Substitutions in a Nanobody Against a Clostridial Ferredoxin

The starting design was a 118-residue nanobody modelled against a 4Fe-4S ferredoxin from Clostridium, with its CDR3 loop lying along a strand of the target. None of these nanobodies was made or assayed, and all structures and binding effects are predictions.

Target sequence: MGRKEMNTIIYYFTGTGNSLYIARETACYLGDCEIVPMAKLINEENIECNYDKVGIIFPIYYGGLPKIVLEFMNKLKVKEDTYVFAISTKGGTEGIPMKQIDSILKKQNNKLSFSHYVTMPDNYIKIYKVKDDEYIKNLIEKEKRILLRELNLVKDNKIKPIKKGLYYYTISPLYKSFIRSVNFKDQKLVIDGNCTRCGLCQKICPVDNIYLVNGFPSWKHECQQCMACIQACPKRSINIGKKTVNRKRYINPYVHVNDIINQKR

Starting nanobody: QVQLQESGGGLVQPGGSLRLSCAASGSIFSILEMGWYRQVPGKERELVATINSGGRLDFADSARGRFTISRGNAKNTVYLQMNNLKPEDTAVYYCWSLVYGDTERVTWGQGTQVTVSS

Structure prediction before any mutation:
């Protein structure tokens, strides 16, 4: 009855818009999709999903699932016959996120039926410099064409198994260290005198980790290291020490800052 | 929940013009993007033109310079003005919307046939 109206749901998490862009392009290609941010649902104890086809779209952090995505996946309940696919946005290495998802699904007598990695501009500007706009747009267009060809497999419910490689199991200690510490990564964030007290950083934080004191941001130590506040600040007033002060900021060019703000609502 | 009402398709001679319209209705808090895709039988659906809530336009290369997309006075309506039509423009044209309500939702219309032939 109600299932005939909506067959596909896509859950996403994004910091700087790359994964939201991919979620929207995927939904457009597949048709009749609902797109739901993980951040909106994360405070629920259980997330029941009765859709026939489920997409999980997210960036890779330290070779694995962002902490919020891992938490979301552990709360998500799907039917045994649900077709589950995942698409990850990456700046560099692929890591273990697809195996993490597959393992969680297998505890529910399901599996990850399809996965794909999309290369996007790296948003971790402590280490990486943002390339020029023309390079970025060309990269995104190239990766979109590849994605759309791969999505034919998703449209047809084809199974592309996760290949087992020995190195899939070796990243775990570094990732576990990241997960233990990520909530406190906001301790390294500094605010400078260019801040206009506009409050955008509070609005854009996907997990409400920022509160204002006299108009200036303070962090609650629930950080995801998504880079949203740093990248979106219109005055570039939020930095990781001195390393990011002169670095170009990045928000996906096809996503508006308000779209990222709305992911938690 | 969201419905798209398309109109304006039909038969036209090469070099002619058509104006397609699409109106969105239902449970809508805001429209993030609307536009048009087209599909030739046996091929994948392809972009023609879109317009977002801020007025940003996106066009396929084949449409650039010949087609115009605009919003109507009621912001839930989009128009595609197609000029200098060619036989290769023959396709089913689908209205498409990305709508924000409680969540984001992609909705497609039923399609309208455009045929360009002598």
């Amino acid at each position: 009855m109600g299932r005939k109206e909506m067959n596909t749901i896509i859950y996403y998490f994004t910091g700087t818009g790359n994964s939201l862009y991919i979620a929207r392009e995927t939904a457009c290609y597949l048709g009749d999709c609902e797109i739901v941010p993980m951040a909106k649902l994360i405070n629920e104890e259980n997330i029941e999903c009765n859709y026939d086809k489920v997409g999980i779209i997210f960036p890779i952090y330290y070779g694995g699932l962002p902490k919020i995505v891992l938490e979301f996946m552990n709360k998500l309940k799907v039917k045994e016959d649900t077709y589950v696919f995942a698409i990850s946005t990456k700046g560099g290495t692929e890591g273990i996120p697809m195996k993490q998802i597959d393992s969680i699904l297998k505890k529910q007598n399901n599996k990850l039926s399809f996965s794909h990695y999309v290369t996007m501009p790296d948003n971790y500007i402590k280490i990486y410099k943002v390339k020029d706009d023309e390079y970025i747009k060309n990269l995104i267009e190239k990766e979109k064409r590849i994605l759309l060809r791969e999505l034919n497999l998703v449209k047809d419910n084809k199974i592309k198994p996760i290949k087992k490689g020995l190195y899939y199991y070796t990243i775990s200690p570094l990732y576990k260290s990241f997960i233990r510490s990520v909530n406190f990564k906001d301790q390294k964030l500094v605010i400078d005198g260019n801040c206009t007290r506009c409050g955008l950083c509070q609005k854009i934080c996907p997990v409400d980790n920022i509160y204002l004191v006299n108009g200036f941001p303070s962090w609650k130590h629930e950080c995801q290291q998504c880079m949203a506040c740093i990248q979106a600040c219109p005055k570039r007033s939020i930095n990781i020490g001195k390393k990011t002060v002169n670095r170009k900021r990045y928000i996906n060019p096809y996503v508006h800052v308000n779209d990222i703000i709305n992911q938690k609502r | 929940q969201v419905q798209l009402q398309e109109s304006g398709g039909g038969l036209v001679q090469p070099g002619g013009s058509l104006r397609l319209s699409c109106a969105a209705s239902g449970s809508i808090f805001s429209i993030l993007e609307m536009g048009w895709y087209r599909q030739v039988p046996g091929k994948e659906r392809e972009l023609v033109a879109t317009i977002n809530s801020g007025g940003r336009l996106d066009f396929a290369d084949s449409a650039r310079g010949r087609f115009t997309i605009s919003r109507g006075n009621a912001k839930n309506t989009v128009y595609l003005q197609m000029n200098n039509l060619k036989p290769e423009d023959t396709a089913v044209y689908y209205c498409w919307s990305l709508v924000y309500g409680d969540t984001e939702r992609v909705t497609w219309g039923q399609g309208t046939q455009v045929t360009v032939s002598s």

Residues are numbered sequentially along each chain, not by an antibody scheme. In CDR3, E104 and V106 formed backbone hydrogen bonds with target I35 and C33, T103 lay against target E34 and V36, and the backbone of D102 bonded to target K40. On a neighbouring target helix, R24 met nanobody L98 and formed a salt bridge with E104, while target C28 was covered by nanobody Y37, W96 and W108. All substitutions below were in the nanobody, and each variant was compared with the working design, the best up to that point.

T107->P was predicted to weaken binding greatly. Threonine had only grazed target D32, yet the variant could not be placed reliably. Proline lacks an amide hydrogen and restricts the backbone, so it may have disturbed the strand pairing at adjacent V106.

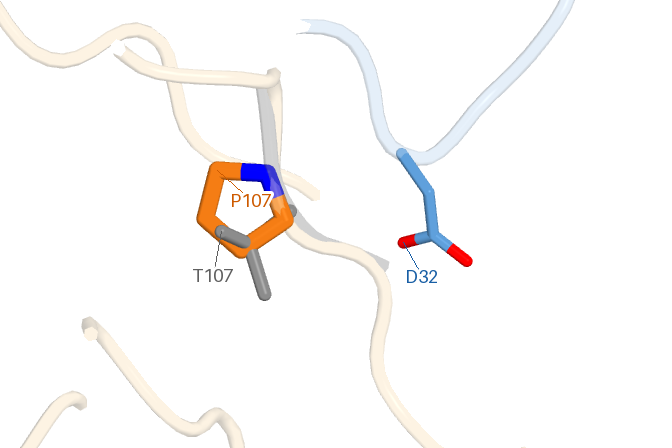
T107->P is overlaid on the earlier pose near target D32, with the old side chain gray, the new one orange and the target blue. Throughout, dashed lines are the polar contacts of just the one model drawn; the discussion ignores those that don't recur across predictions.

With S53->D + V99->T + T103->I, the modelled interface improved markedly, and this became the working design. I103 gave up threonine's hydrogen bond to target E34 but still lay against E34 and V36, a surface that may suit a more hydrophobic side chain. In CDR2, D53 came just within reach of target H256, while position 99 made no lasting contact before or after. Nanobody R105 gained packing with target E34, and framework R45 bonded to the backbone of target Y29 as framework E44 switched from Y29 to target N152. No single substitution could be credited.

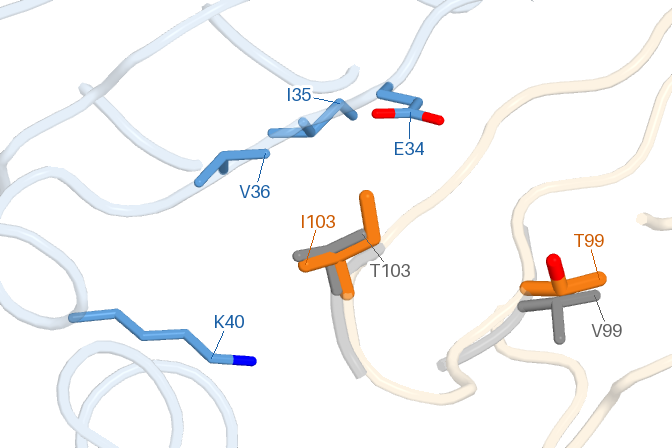
T103->I and V99->T are shown with target E34, I35, V36 and K40.

L98->M left the nanobody far less likely to bind, by the model. Leucine had rested against target R24, and methionine gave no dependable complex. The compact, branched shape of leucine may have mattered more than hydrophobicity alone.

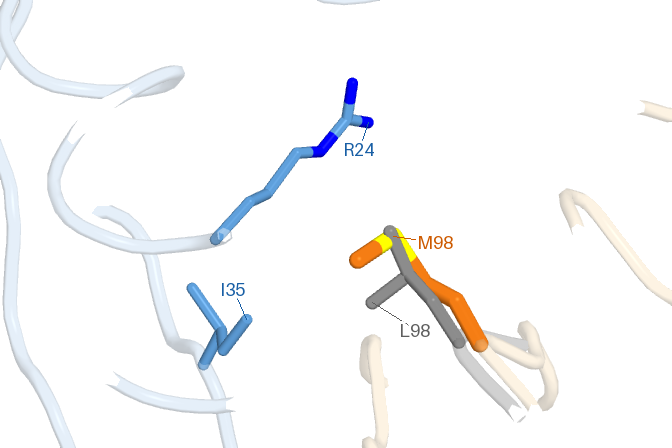
L98->M is shown with target R24 and I35.

Y100->F + R105->V, both in CDR3, was predicted to weaken binding sharply, and its placement was uncertain. Y100 had merely brushed target N262, whereas R105 had both packed and formed a salt bridge with target E34. Losing the arginine seemed the likelier cause, though it was not tested alone.

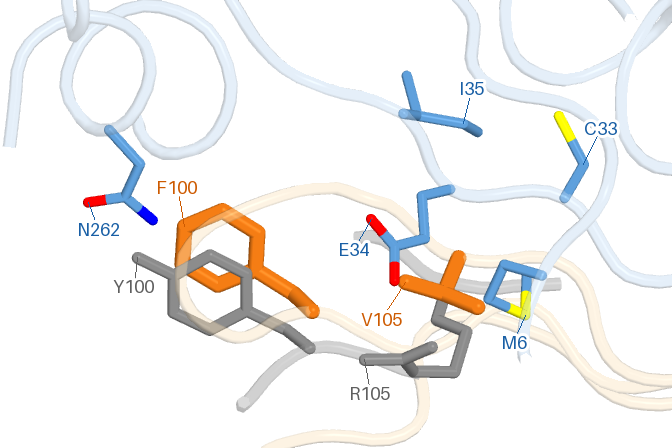
Y100->F + R105->V is overlaid on the earlier pose near target E34 and N262.

After L32->F + R105->L, the modelled interface deteriorated severely, with no clear binding arrangement. L32, in CDR1, had made only light contact with target R24. Leucine at 105 could not keep the salt bridge to target E34, but the added bulk at 32 may also have contributed.

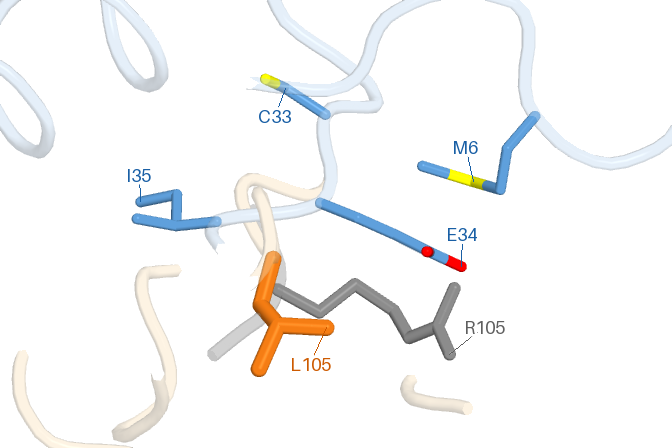
R105->L is overlaid on the earlier pose near target C33, E34 and I35.

Y100->R was predicted to strengthen binding and was carried forward. A marginal contact with target N262 gave way to a salt bridge with target D259. The arginine also lay near the positive charge of target R24, but the attraction apparently outweighed that repulsion.

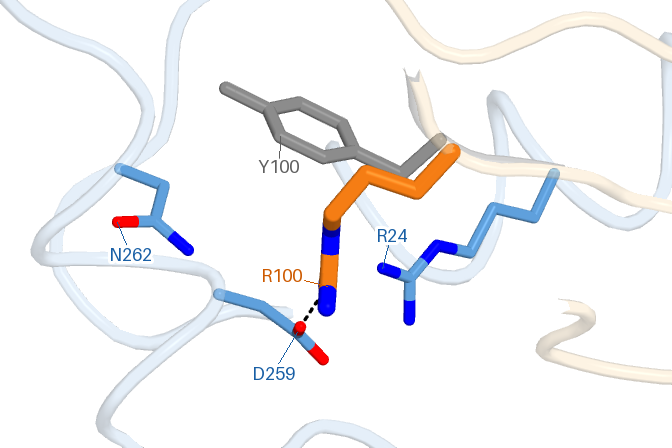
Y100->R is shown with target R24, D259 and N262.

The variant L32->F + R100->K + R105->G was much less likely to bind, by the model, which could not settle on a complex. Lysine kept the charge facing target D259 but had a shorter reach, and glycine removed the side chain that had paired with target E34. Either change, or the phenylalanine, could have been responsible.

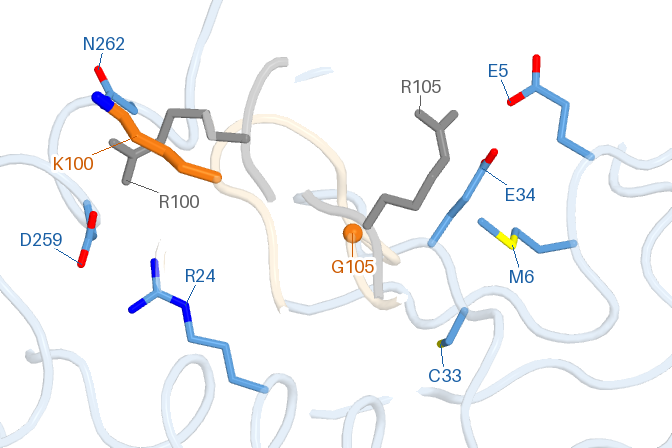
R100->K and R105->G are overlaid on the earlier pose near target R24, E34 and D259.

L32->F + R56->L was predicted to weaken binding. F32 packed more fully against target R24 than leucine had, but in CDR2, L56 lost most of arginine's contact with target Y254. That loss may have outweighed any benefit from the new ring.

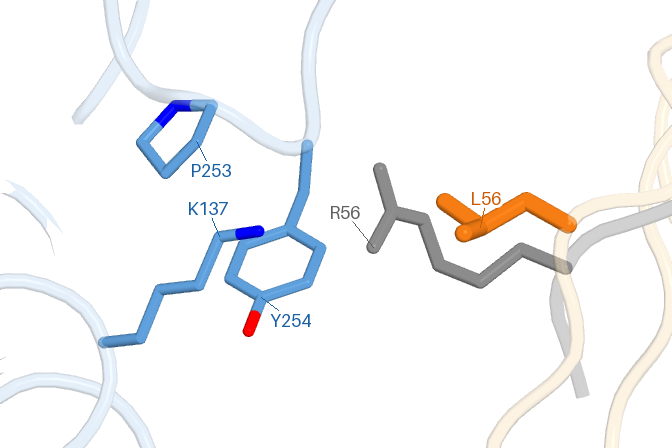
R56->L is shown with target K137, P253 and Y254.

With D58->L + L98->F, the modelled interface deteriorated greatly, and the nanobody had no well-defined position. The first substitution removed the CDR2 carboxylate that had paired with target K144, and the second put a rigid ring where leucine had fitted against target R24. Their effects could not be separated.

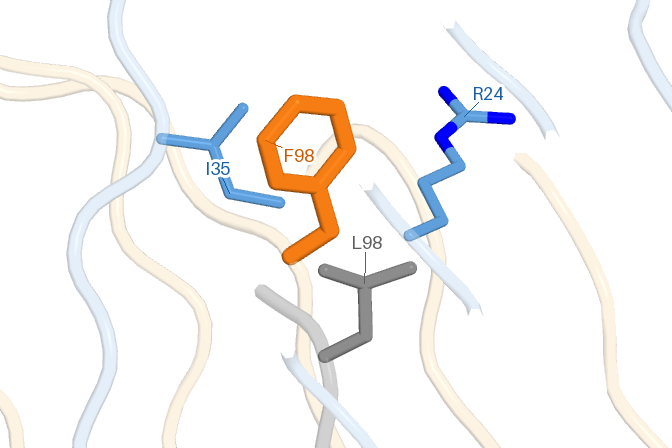
L98->F is shown with target R24 and I35.

R56->Y + L98->I + I103->F made binding far less likely, by the model. F103 extended its packing from target E34 and V36 to P37 and K40, and I98 still met target R24. However, Y56 lost hold of target Y254, and framework Y37 and E44 lost their packing against target Y29 and N152. Broader contact at one position evidently did not ensure a better fit overall.

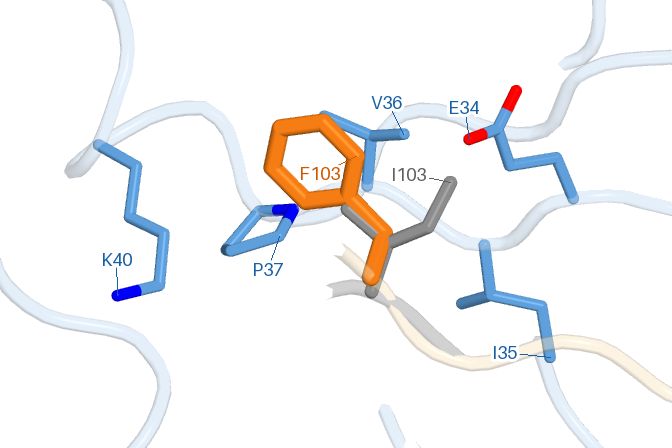
I103->F is shown with target E34, V36, P37 and K40.

For R100->L + I103->T + R105->Y, the prediction was much weaker binding, without a trustworthy structure. Position 103 reverted to threonine, and the arginines that had paired with target D259 and E34 were both removed. Losing those complementary charges was a plausible explanation.

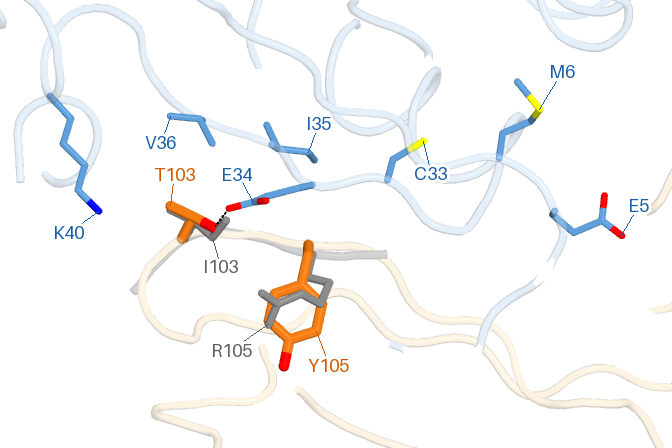
I103->T and R105->Y are shown with target E34, V36 and K40.

L32->D caused the modelled interface to deteriorate drastically. An acid might have seemed a good partner for target R24, which leucine had only skimmed, but no reliable complex emerged. The contacts did not explain so large an effect.

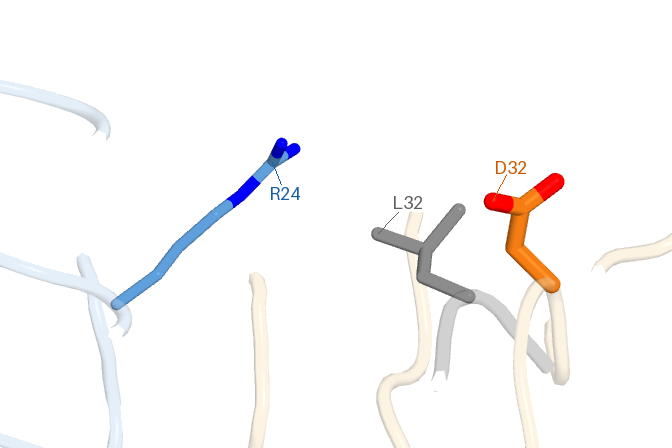
L32->D is shown with target R24.

D102->L left predicted binding essentially unchanged and was not kept. Both residues bonded to target K40 through their backbone, which probably explains why such different side chains were tolerated.

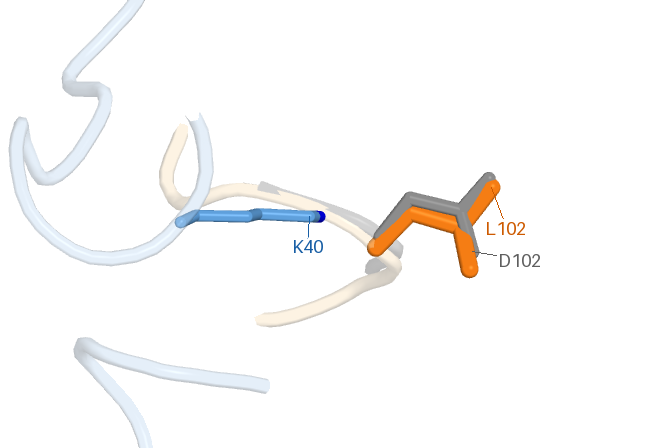
D102->L is shown with target K40.

G54->M + R56->Q was predicted to strengthen binding greatly and became the working design. Where glycine had made no steady contact, M54 lay across target Y254, V255 and H256. Q56 kept the packing against Y254 and added a hydrogen bond to the backbone of target P253. Nanobody D53 now bonded to H256, and framework Y37 reached target L148. Together, the substitutions appeared to seat CDR2 on the target loop from P253 to H256.

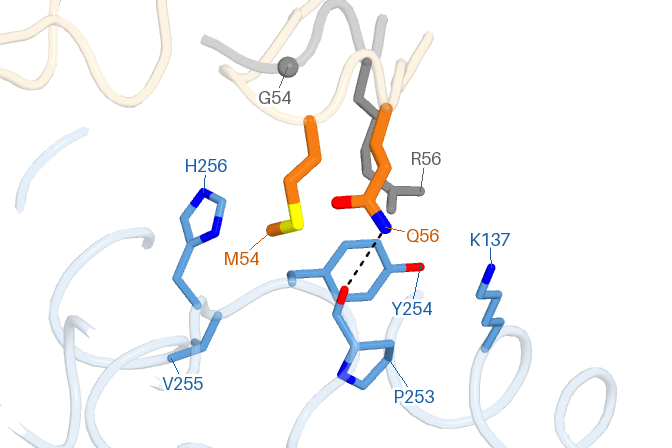
G54->M + R56->Q is shown with target P253, Y254, V255 and H256.

With L98->V, the nanobody was far less likely to bind, by the model, and its position became uncertain. Valine is shorter than leucine and may have fallen short of target R24. Since the longer methionine had also fared poorly, the site seemed to require a particular shape.

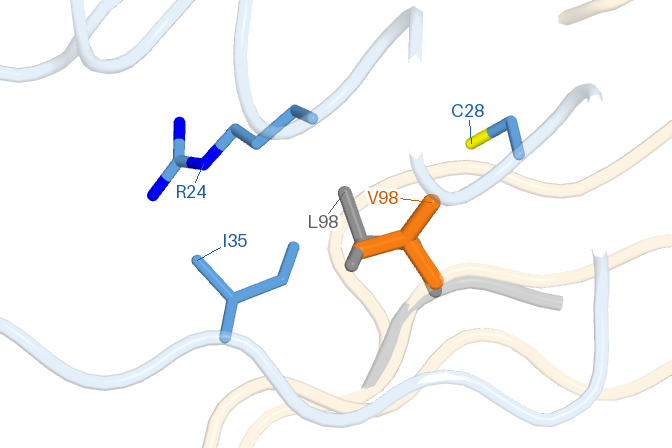
L98->V is overlaid on the earlier pose near target R24, C28 and I35.

L98->R + R100->K + V106->A was predicted to weaken binding severely, leaving no credible arrangement. R98 would have brought a like charge toward target R24, K100 shortened the partner of target D259, and A106 trimmed the side chain that had covered target A27 and C28. Any of these could have contributed.

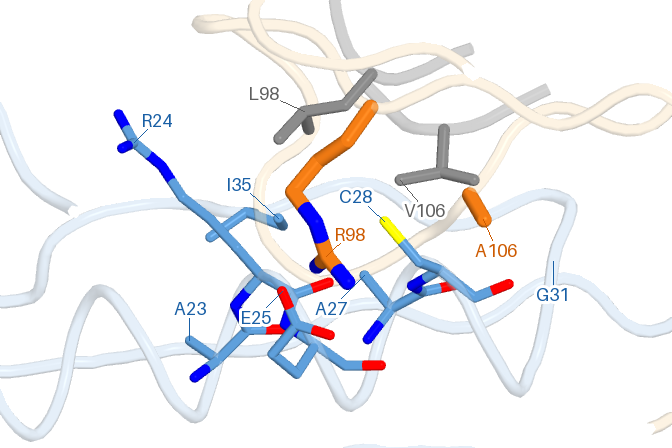
L98->R and V106->A are overlaid on the earlier pose near target R24, A27 and C28.

On making M54->I, the modelled interface deteriorated sharply. Isoleucine kept none of methionine's contacts with target Y254, V255 and H256. Nanobody D53 and Y37 also lost packing against target H256 and L148, and nanobody D58 lost a salt bridge to target R145. The loop apparently suited a long, flexible side chain better than one branched near the backbone.

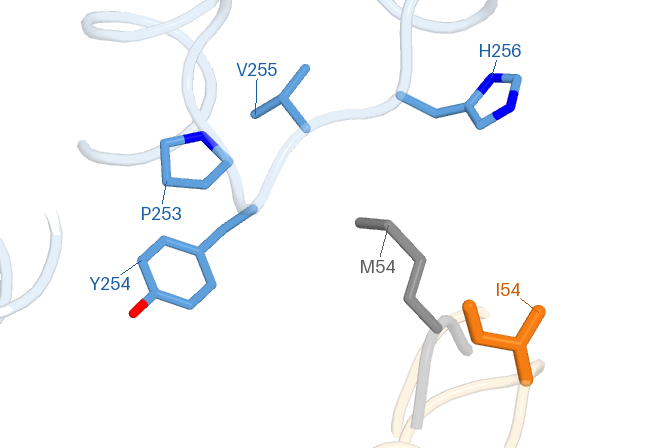
M54->I is shown with target P253, Y254, V255 and H256.

The best design overall carried S53->D + G54->M + R56->Q + V99->T + Y100->R + T103->I and was far more likely to bind, by the model, than the starting nanobody.

Final nanobody: QVQLQESGGGLVQPGGSLRLSCAASGSIFSILEMGWYRQVPGKERELVATINDMGQLDFADSARGRFTISRGNAKNTVYLQMNNLKPEDTAVYYCWSLTRGDIERVTWGQGTQVTVSS

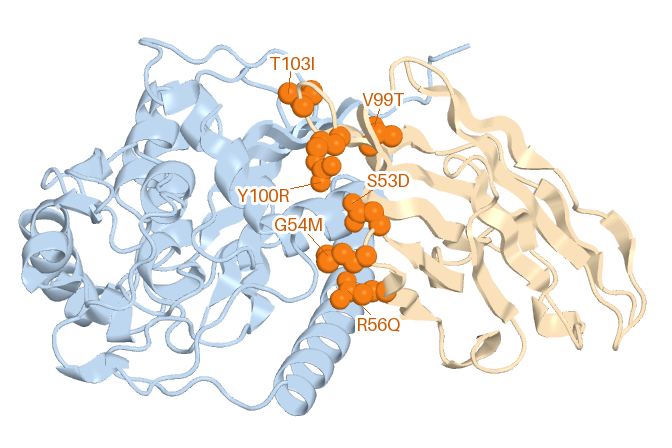
The final complex is shown with the target pale blue, the nanobody pale orange and the substituted side chains as orange spheres.

Against this target, the predictions favored a CDR3 paired with the target strand through the backbones of E104 and V106, with I103 lying over target E34 and V36. They favored leucine at 98 against target R24 and arginine at 100 opposite target D259. Arginine at 105 and aspartate at 58, facing target E34 and K144, also seemed useful, although neither was changed alone. In CDR2, they favored methionine at 54 on the target loop, flanked by the hydrogen-bonding D53 and Q56, while nanobody Y37, W96 and W108 covered target C28 and Y29. Position 102 tolerated either aspartate or leucine. The predictions argued against proline at 107, aspartate at 32, isoleucine at 54, any of the tested replacements for L98, and combinations that removed the complementary charges.